Mutations in a minibinder designed against EcoKMrr

The target was EcoKMrr from Actinomycetota: MVMPTWDEFMAPVLRALQSGETVKRRDLEERVVAAEGLSEDELAEALPSGQLRYRNRIGWATSYLGRADAISRPARGQYAITDAGRRLLADHPNGISEKALRAFVGDPDASYTWKALQGMEARATAITSDPEPVTGLDPEEQIADGIGRINATVADELLTRLHDNSPTFFEQTVINLLVAMGYGGAGGKATVTRTSNDGGIDGIIDQDALGLSRVYVQAKRYAPDNSVGRPELQAFVGALSGKADGGVFITTGRFSKGAAEYAEVVPTRIILIDGARLAGLMIRYGVGVQVKQTLQIVEVDEDFFE

The starting binder was: RRRFSADELEEALFVLFNGQDEFDDFLDDDDFTEEDRRQYLYIAELLLEINRNYPGFLTPDELARTRFNARFFRR

This is the structural model for those sequences.
């Protein structure tokens, strides 16, 4: 039983996309499985999380191919071959190794996403060998990193407190955040109606003083096992029709894959803010947090020394 | 201190490198399932464990997202 390695899946992925049509992820996986003739044992092999190994390896293959610009992702969960991908496959009809892909790209800095992959590989290597400290941050980078880690802890505590406080408190917190972000504008007002029983917000907010640009806002405090699904967003879009130019849906929970896909394709512009994003915005705009300390970074005043 | 198997790293790094969007492409459609919850939680906890054993492994943004995932997928 010899399942292909992740790089051995690259050529089968490109062949499955060779016609040039856009293919959904599940269909792509089925084509690759059929083409490679994976056995029942290979299809059933699982990783520690329970995720299937062959699916994870196809995922790595699509990730590398995408970062190398050999495939594109025209929409979420949909893939298509590029002209570069056709050349790569033509040059390597019997299989594409990781080494061949790197030679094909050539420049380690070919794109932001390709460069980011190199950095992540370096972090992985540090773990698999006896680690030396990952250093190289200059002093300002060290400060920014430290602040970011403090903020990560603050974000976690903010979410805990939003869940531990009353529904009314959550509603007021969201209103305070929107105002701090500049909604309600100069002279504008947030016209927001509380929903009963669950700490929800439903309403229209003006972005400008004349009220010419309006945003429909809905916010819900969700438990982790109640993600916001497509039906909730469909209802949200229906409710904003004729009332606002766009909408913002905020939750302490997460959005399902179907909800996110719907948001990308619906003609109305809607913005989804999950719990992690909500906490980050609270920190950025100073809601539920206060300045503990201000540190100054100084430099030489060149004008003084003229 | 703790060593991590190749399988653990392969799976954890995939989610980290490609983020939630790419990981969602592997999982079942639309709504959060119990299997999805278990897979997300397992990987989030694994990333946090890696970061505890190798301080600085996760960037601040990665740490914040990973802590959020672990919190909101835990029962």

All structures and changes in binding were predicted by computation, and none was checked by measurement.

Trial 1 mutated the binder from L to V at position 13, G to N at position 56 and F to Y at position 57. With these mutations, it was expected to bind less tightly. Binder V13 and Y57 kept their predecessors' contacts, and binder N56 added a hydrogen bond to target R149, so the contacts did not explain the decline.

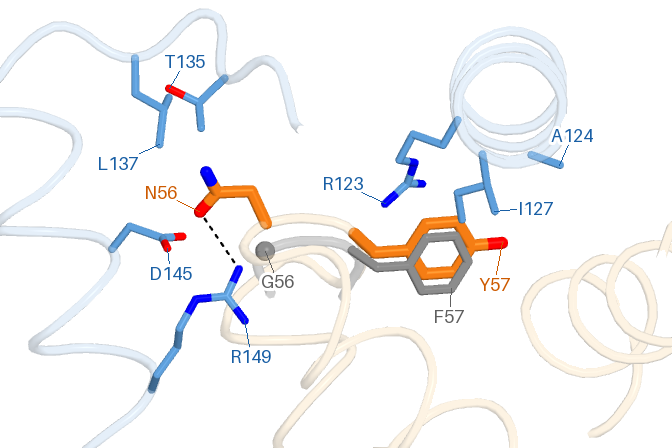
F to Y at position 57 and G to N at position 56 near target R123, I127 and R149, with old side chains gray, new ones orange and target residues blue. Throughout, dashed lines are the polar contacts of just the one model drawn; some don't hold up in repeat predictions, and the text doesn't count them.

Trial 2 combined D to E at position 24, F to D at position 26 and F to Q at position 72. Per the model, this probably enhanced recognition of the target, and the variant became the parent sequence. Position 24 switched its salt bridge from target R76 to R254. Position 26 gave up packing against target R55 and G59 for salt bridges with R25 and R73, suggesting that an acid suited this basic patch. Position 72 lost most of its packing.

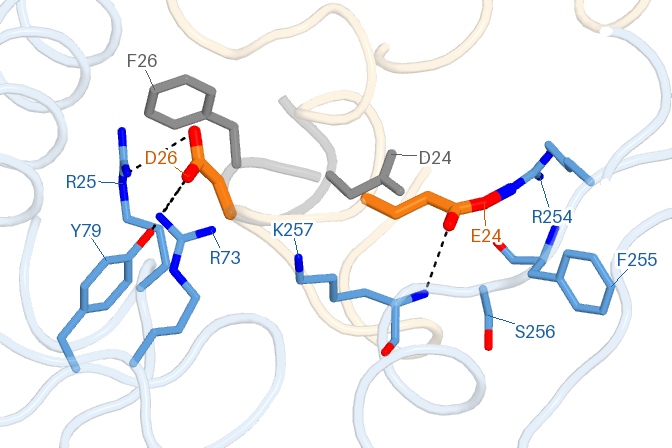
F to D at position 26 and D to E at position 24, near target R25, R73 and R254.

In trial 3, D to E at positions 21 and 28 and N to D at position 53 seemed to diminish predicted affinity. Position 28 exchanged a salt bridge with target K24 for one with R254, while binder D26 lost target R25. Positions 21 and 53 had no lasting contact before or after.

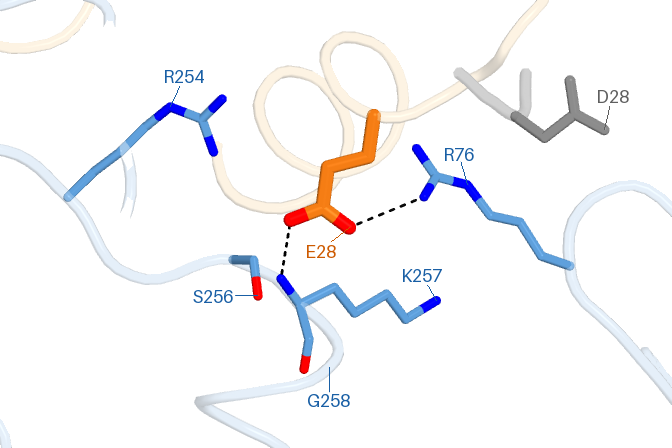
D to E at position 28 near target R254 and S256, with the parent overlaid on the new pose.

Trial 4 introduced L to E at position 9, F to A at position 14 and E to K at position 24. The binder was expected to bind much less tightly. Binder F14 had rested against target G59 and W60, whereas alanine reached only W60. Binder E9 put a charge where leucine had met the nonpolar target I127, and position 24 lost its salt bridge to target R254. Any of these could have contributed.

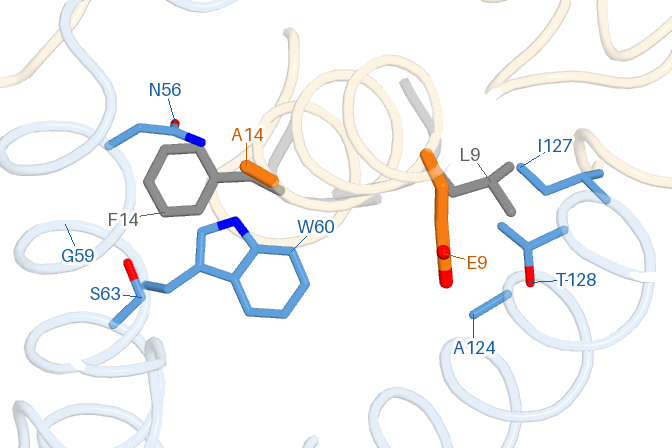
F to A at position 14 and L to E at position 9, near target G59, W60 and I127.

Trial 5 made P to H at position 55, R to K at position 67 and Q to E at position 72. Per the model, recognition probably remained intact. The old residues only grazed the target and the new ones made no stable contact. The parent sequence was retained.

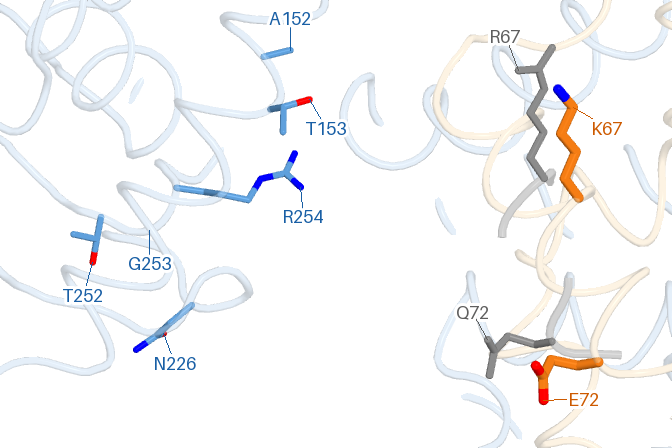
Q to E at position 72 and R to K at position 67, near target A152, T153 and R254.

In trial 6, D to N at position 25 and D to P at position 29 seemed to diminish predicted affinity sharply. The variant could not be placed reliably on the target. Binder D25 had contacted target R73, G77 and K257, and binder D29 had paired with target R76, so removing negative charge near these basic residues may have been costly.

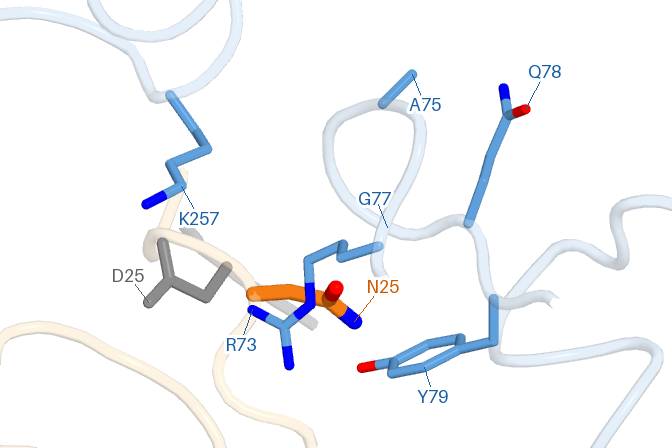
D to N at position 25, overlaid on the parent pose near target R73, G77 and K257.

Trial 7 combined E to L at position 11, F to I at position 14 and F to W at position 17. The binder was expected to bind far less tightly, and its placement was uncertain. Leucine could not reproduce the side-chain hydrogen bonds from binder E11 to target S49 and Q51. Both phenylalanines had lain against target W60, where differently shaped replacements may have fitted poorly.

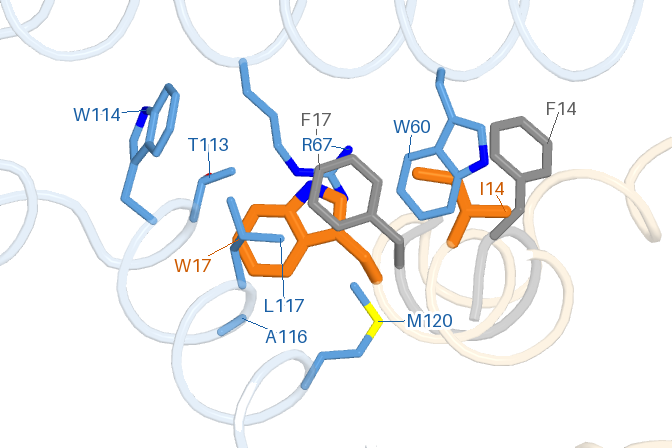
F to W at position 17 and F to I at position 14, overlaid on the parent pose near target W60 and M120.

Trial 8 introduced R to E at position 3, E to I at position 11 and I to M at position 50. Per the model, this probably impaired recognition severely. Binder I11 still touched target L47 but lacked the hydrogen bonds to S49 and Q51, a plausible cause. Binder M50 packed more fully against target I127, and position 3 remained out of steady contact.

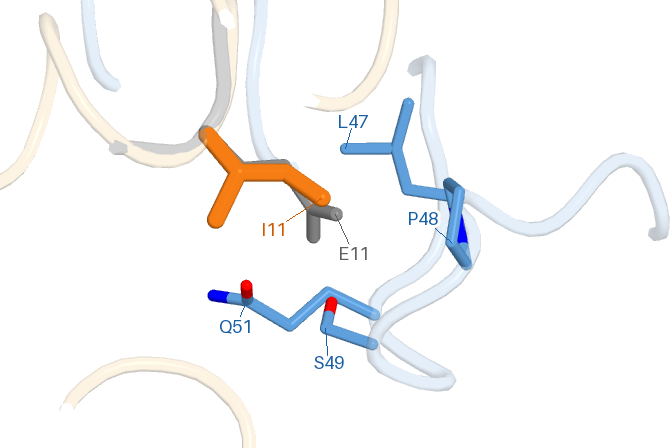
E to I at position 11, near target L47, P48, S49 and Q51.

In trial 9, L to Y at position 13, I to N at position 43 and N to Q at position 51 seemed to diminish predicted affinity greatly. No dependable complex emerged. Binder L13 had sat against target W60 and M120, where tyrosine may have been too bulky. Binder I43 had packed against target S49, while position 51 had been peripheral.

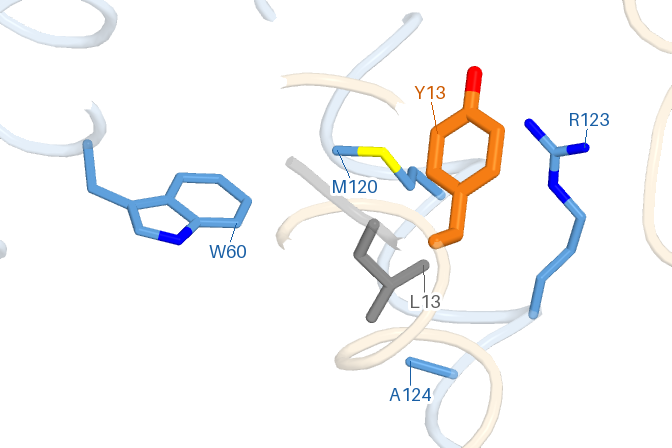
L to Y at position 13, overlaid on the parent pose near target W60 and M120.

Trial 10 made E to D at position 10, D to E at position 28 and F to L at position 73. The binder was expected to bind more tightly and became the parent sequence. Position 10 traded a salt bridge with target R53 for hydrogen bonds to target N56 and W60, suggesting that the shorter acid suited this helix. The binder also shifted, bringing its R3 to target P131 and P133. Binder E28 and L73 made no steady contact, although no mutation was tested alone.

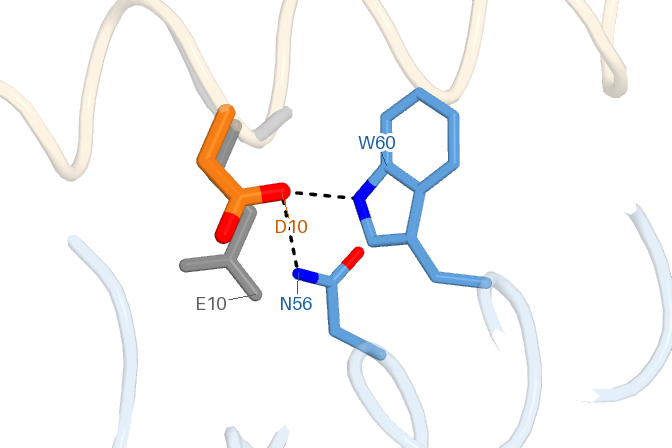
E to D at position 10 near target N56 and W60, with the parent overlaid on the new pose.

Trial 11 paired R to V at position 2 with R to H at position 52. Per the model, this probably impaired recognition. Position 2 stayed against target R149, and position 52 went from brushing target T153 and D156 to packing against A152. These contacts offered no clear explanation.

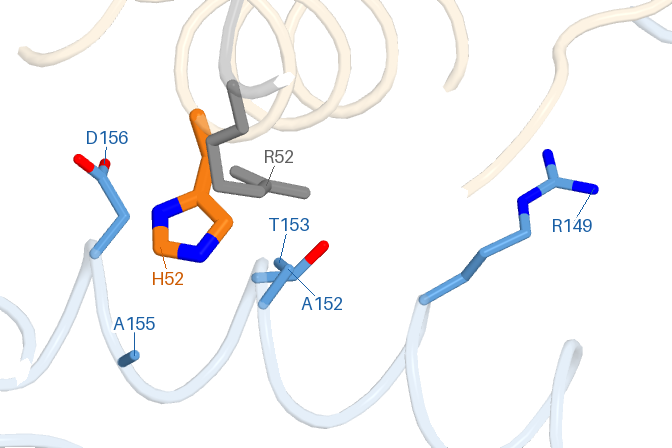
R to H at position 52, near target A152, T153 and D156.

In trial 12, E to K at position 11, D to W at position 25 and Q to Y at position 39 seemed to diminish predicted affinity substantially. Position 11 hydrogen-bonded to target N56 instead of S49, and position 39 lost its bond to the backbone of target G50, probably loosening the hold on that loop. Binder W25 still lay against target R76, but without a complementary charge.

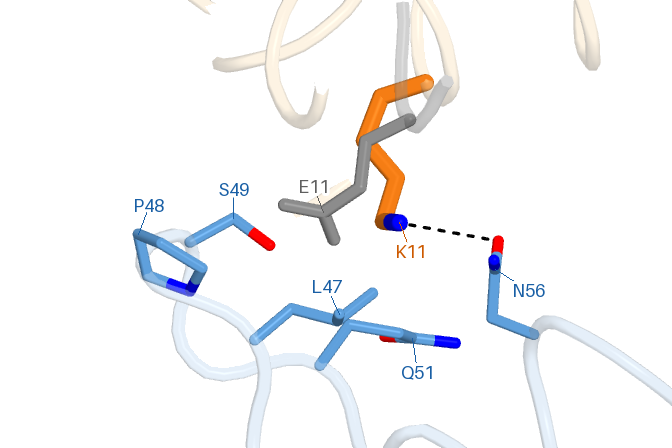
E to K at position 11, near target S49, Q51 and N56.

Trial 13 introduced L to I at position 27 and A to V at position 70. The binder was expected to bind much more tightly and became the parent sequence. Neither position contacted the target steadily before or after. Binder D10 gained packing against target W60, as did binder Q39 against target G50, but the size of the improvement was unexplained.

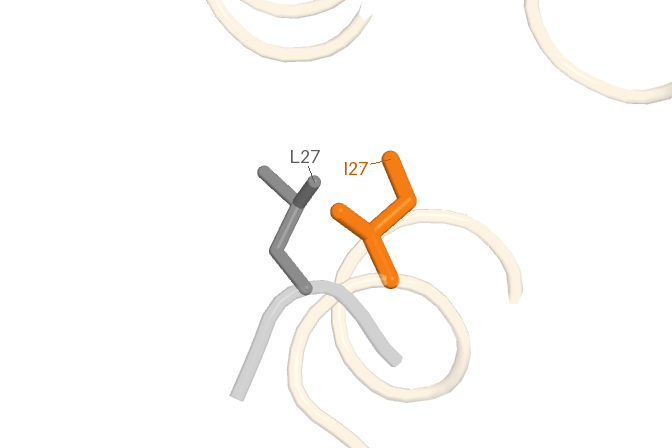
L to I at position 27, with no target residue close enough to draw.

Trial 14 combined R to D at position 3 and F to Y at position 57. Per the model, this probably impaired recognition. Position 3 lost its salt bridge to target D130 and its contacts with P131 and P133, possibly through charge repulsion. The binder shifted, and its Y57 kept contact with target R123 but not I127.

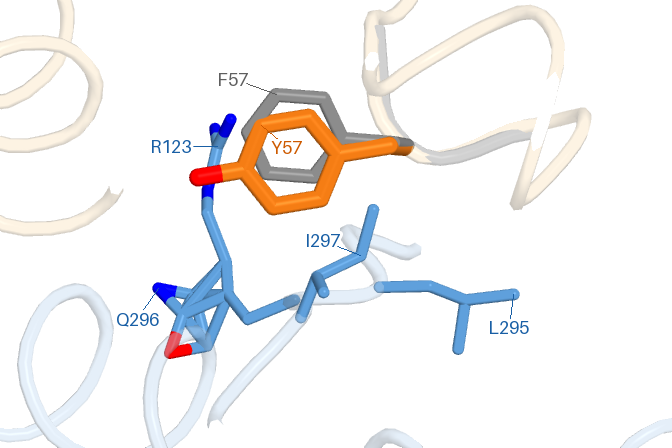
F to Y at position 57 near target R123, with the parent overlaid on the new pose.

In trial 15, N to H at position 18, D to E at position 29 and E to P at position 49 seemed to diminish predicted affinity sharply. Positions 18 and 29 kept their respective target partners, S63 and R76. Proline removed a salt bridge to target R149 and may have distorted the binder's third helix. The binder moved, parting its R3 from target D130.

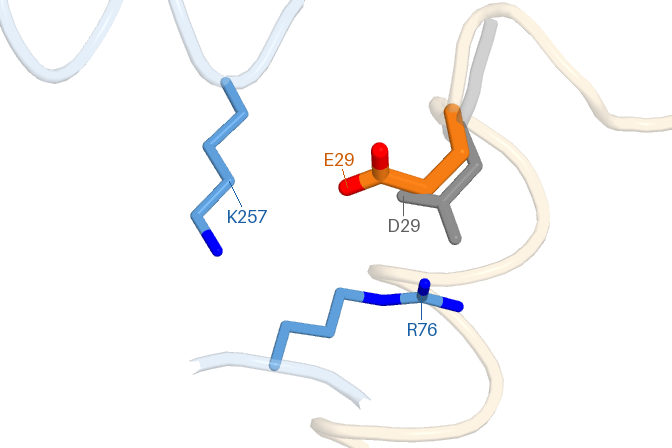
D to E at position 29 near target R76, with the parent overlaid on the new pose.

Trial 16 made L to K at position 9, L to P at position 16 and E to D at position 62. The binder was expected to bind far less tightly and could not be positioned with confidence. Binder L9 had packed against target I127, and binder E62 had paired with target R123. Position 16 had made little contact, but proline there may have disrupted the binder's first helix.

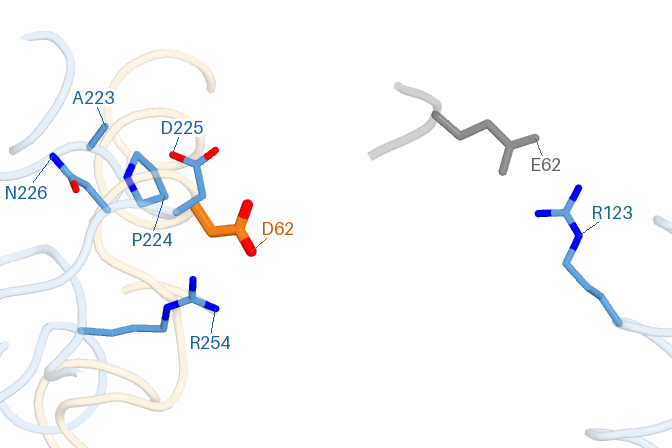
E to D at position 62, overlaid on the parent pose near target R123.

Trial 17 combined E to L at position 11, L to M at position 13 and E to K at position 49. Per the model, this probably impaired recognition severely, and no reliable arrangement was found. The mutations removed the glutamate that had bonded to target S49, altered a side chain lying against target W60 and A124, and reversed the charge facing target R149.

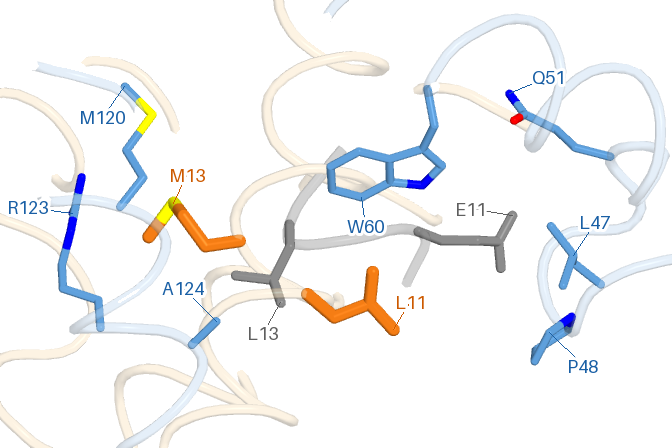
E to L at position 11 and L to M at position 13, overlaid on the parent pose near target L47 and W60.

The best design came from trial 13, retained the mutations of trials 2 and 10, and was predicted to bind far more tightly than the starting binder: RRRFSADELDEALFVLFNGQDEFEDDIEDDDFTEEDRRQYLYIAELLLEINRNYPGFLTPDELARTRFNVRQLRR

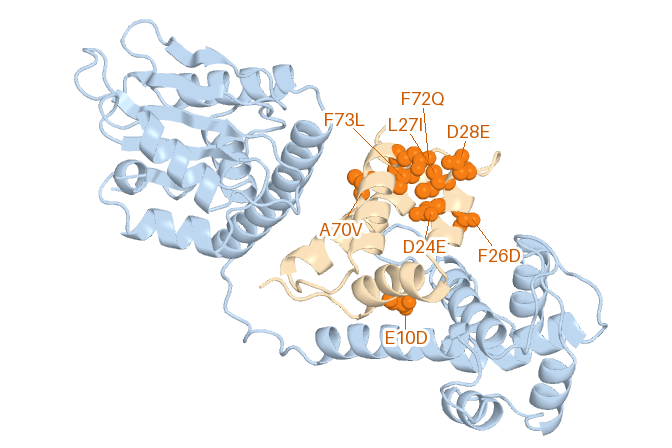
The final complex, with the target pale blue, the binder pale orange and side chains that differ from the start as orange spheres.

Overall, the predictions favored a first binder helix with nonpolar L9, L13, F14 and F17 covering the target surface around W60, M120, A124 and I127. They favored a short acid at position 10 for target N56 and W60, and glutamate at position 11 and glutamine at position 39 for hydrogen bonds to the target loop at S49 and G50. Around this core, complementary charge was preferred: acids at positions 25, 26 and 29 for target R76, glutamate at position 49 for target R149, and arginine at position 3 for target D130. Variants that replaced binder E11, reshaped the nonpolar core, reversed these charges or put proline in a helix were disfavored. Because mutations were always tested in groups, each preference remained an inference.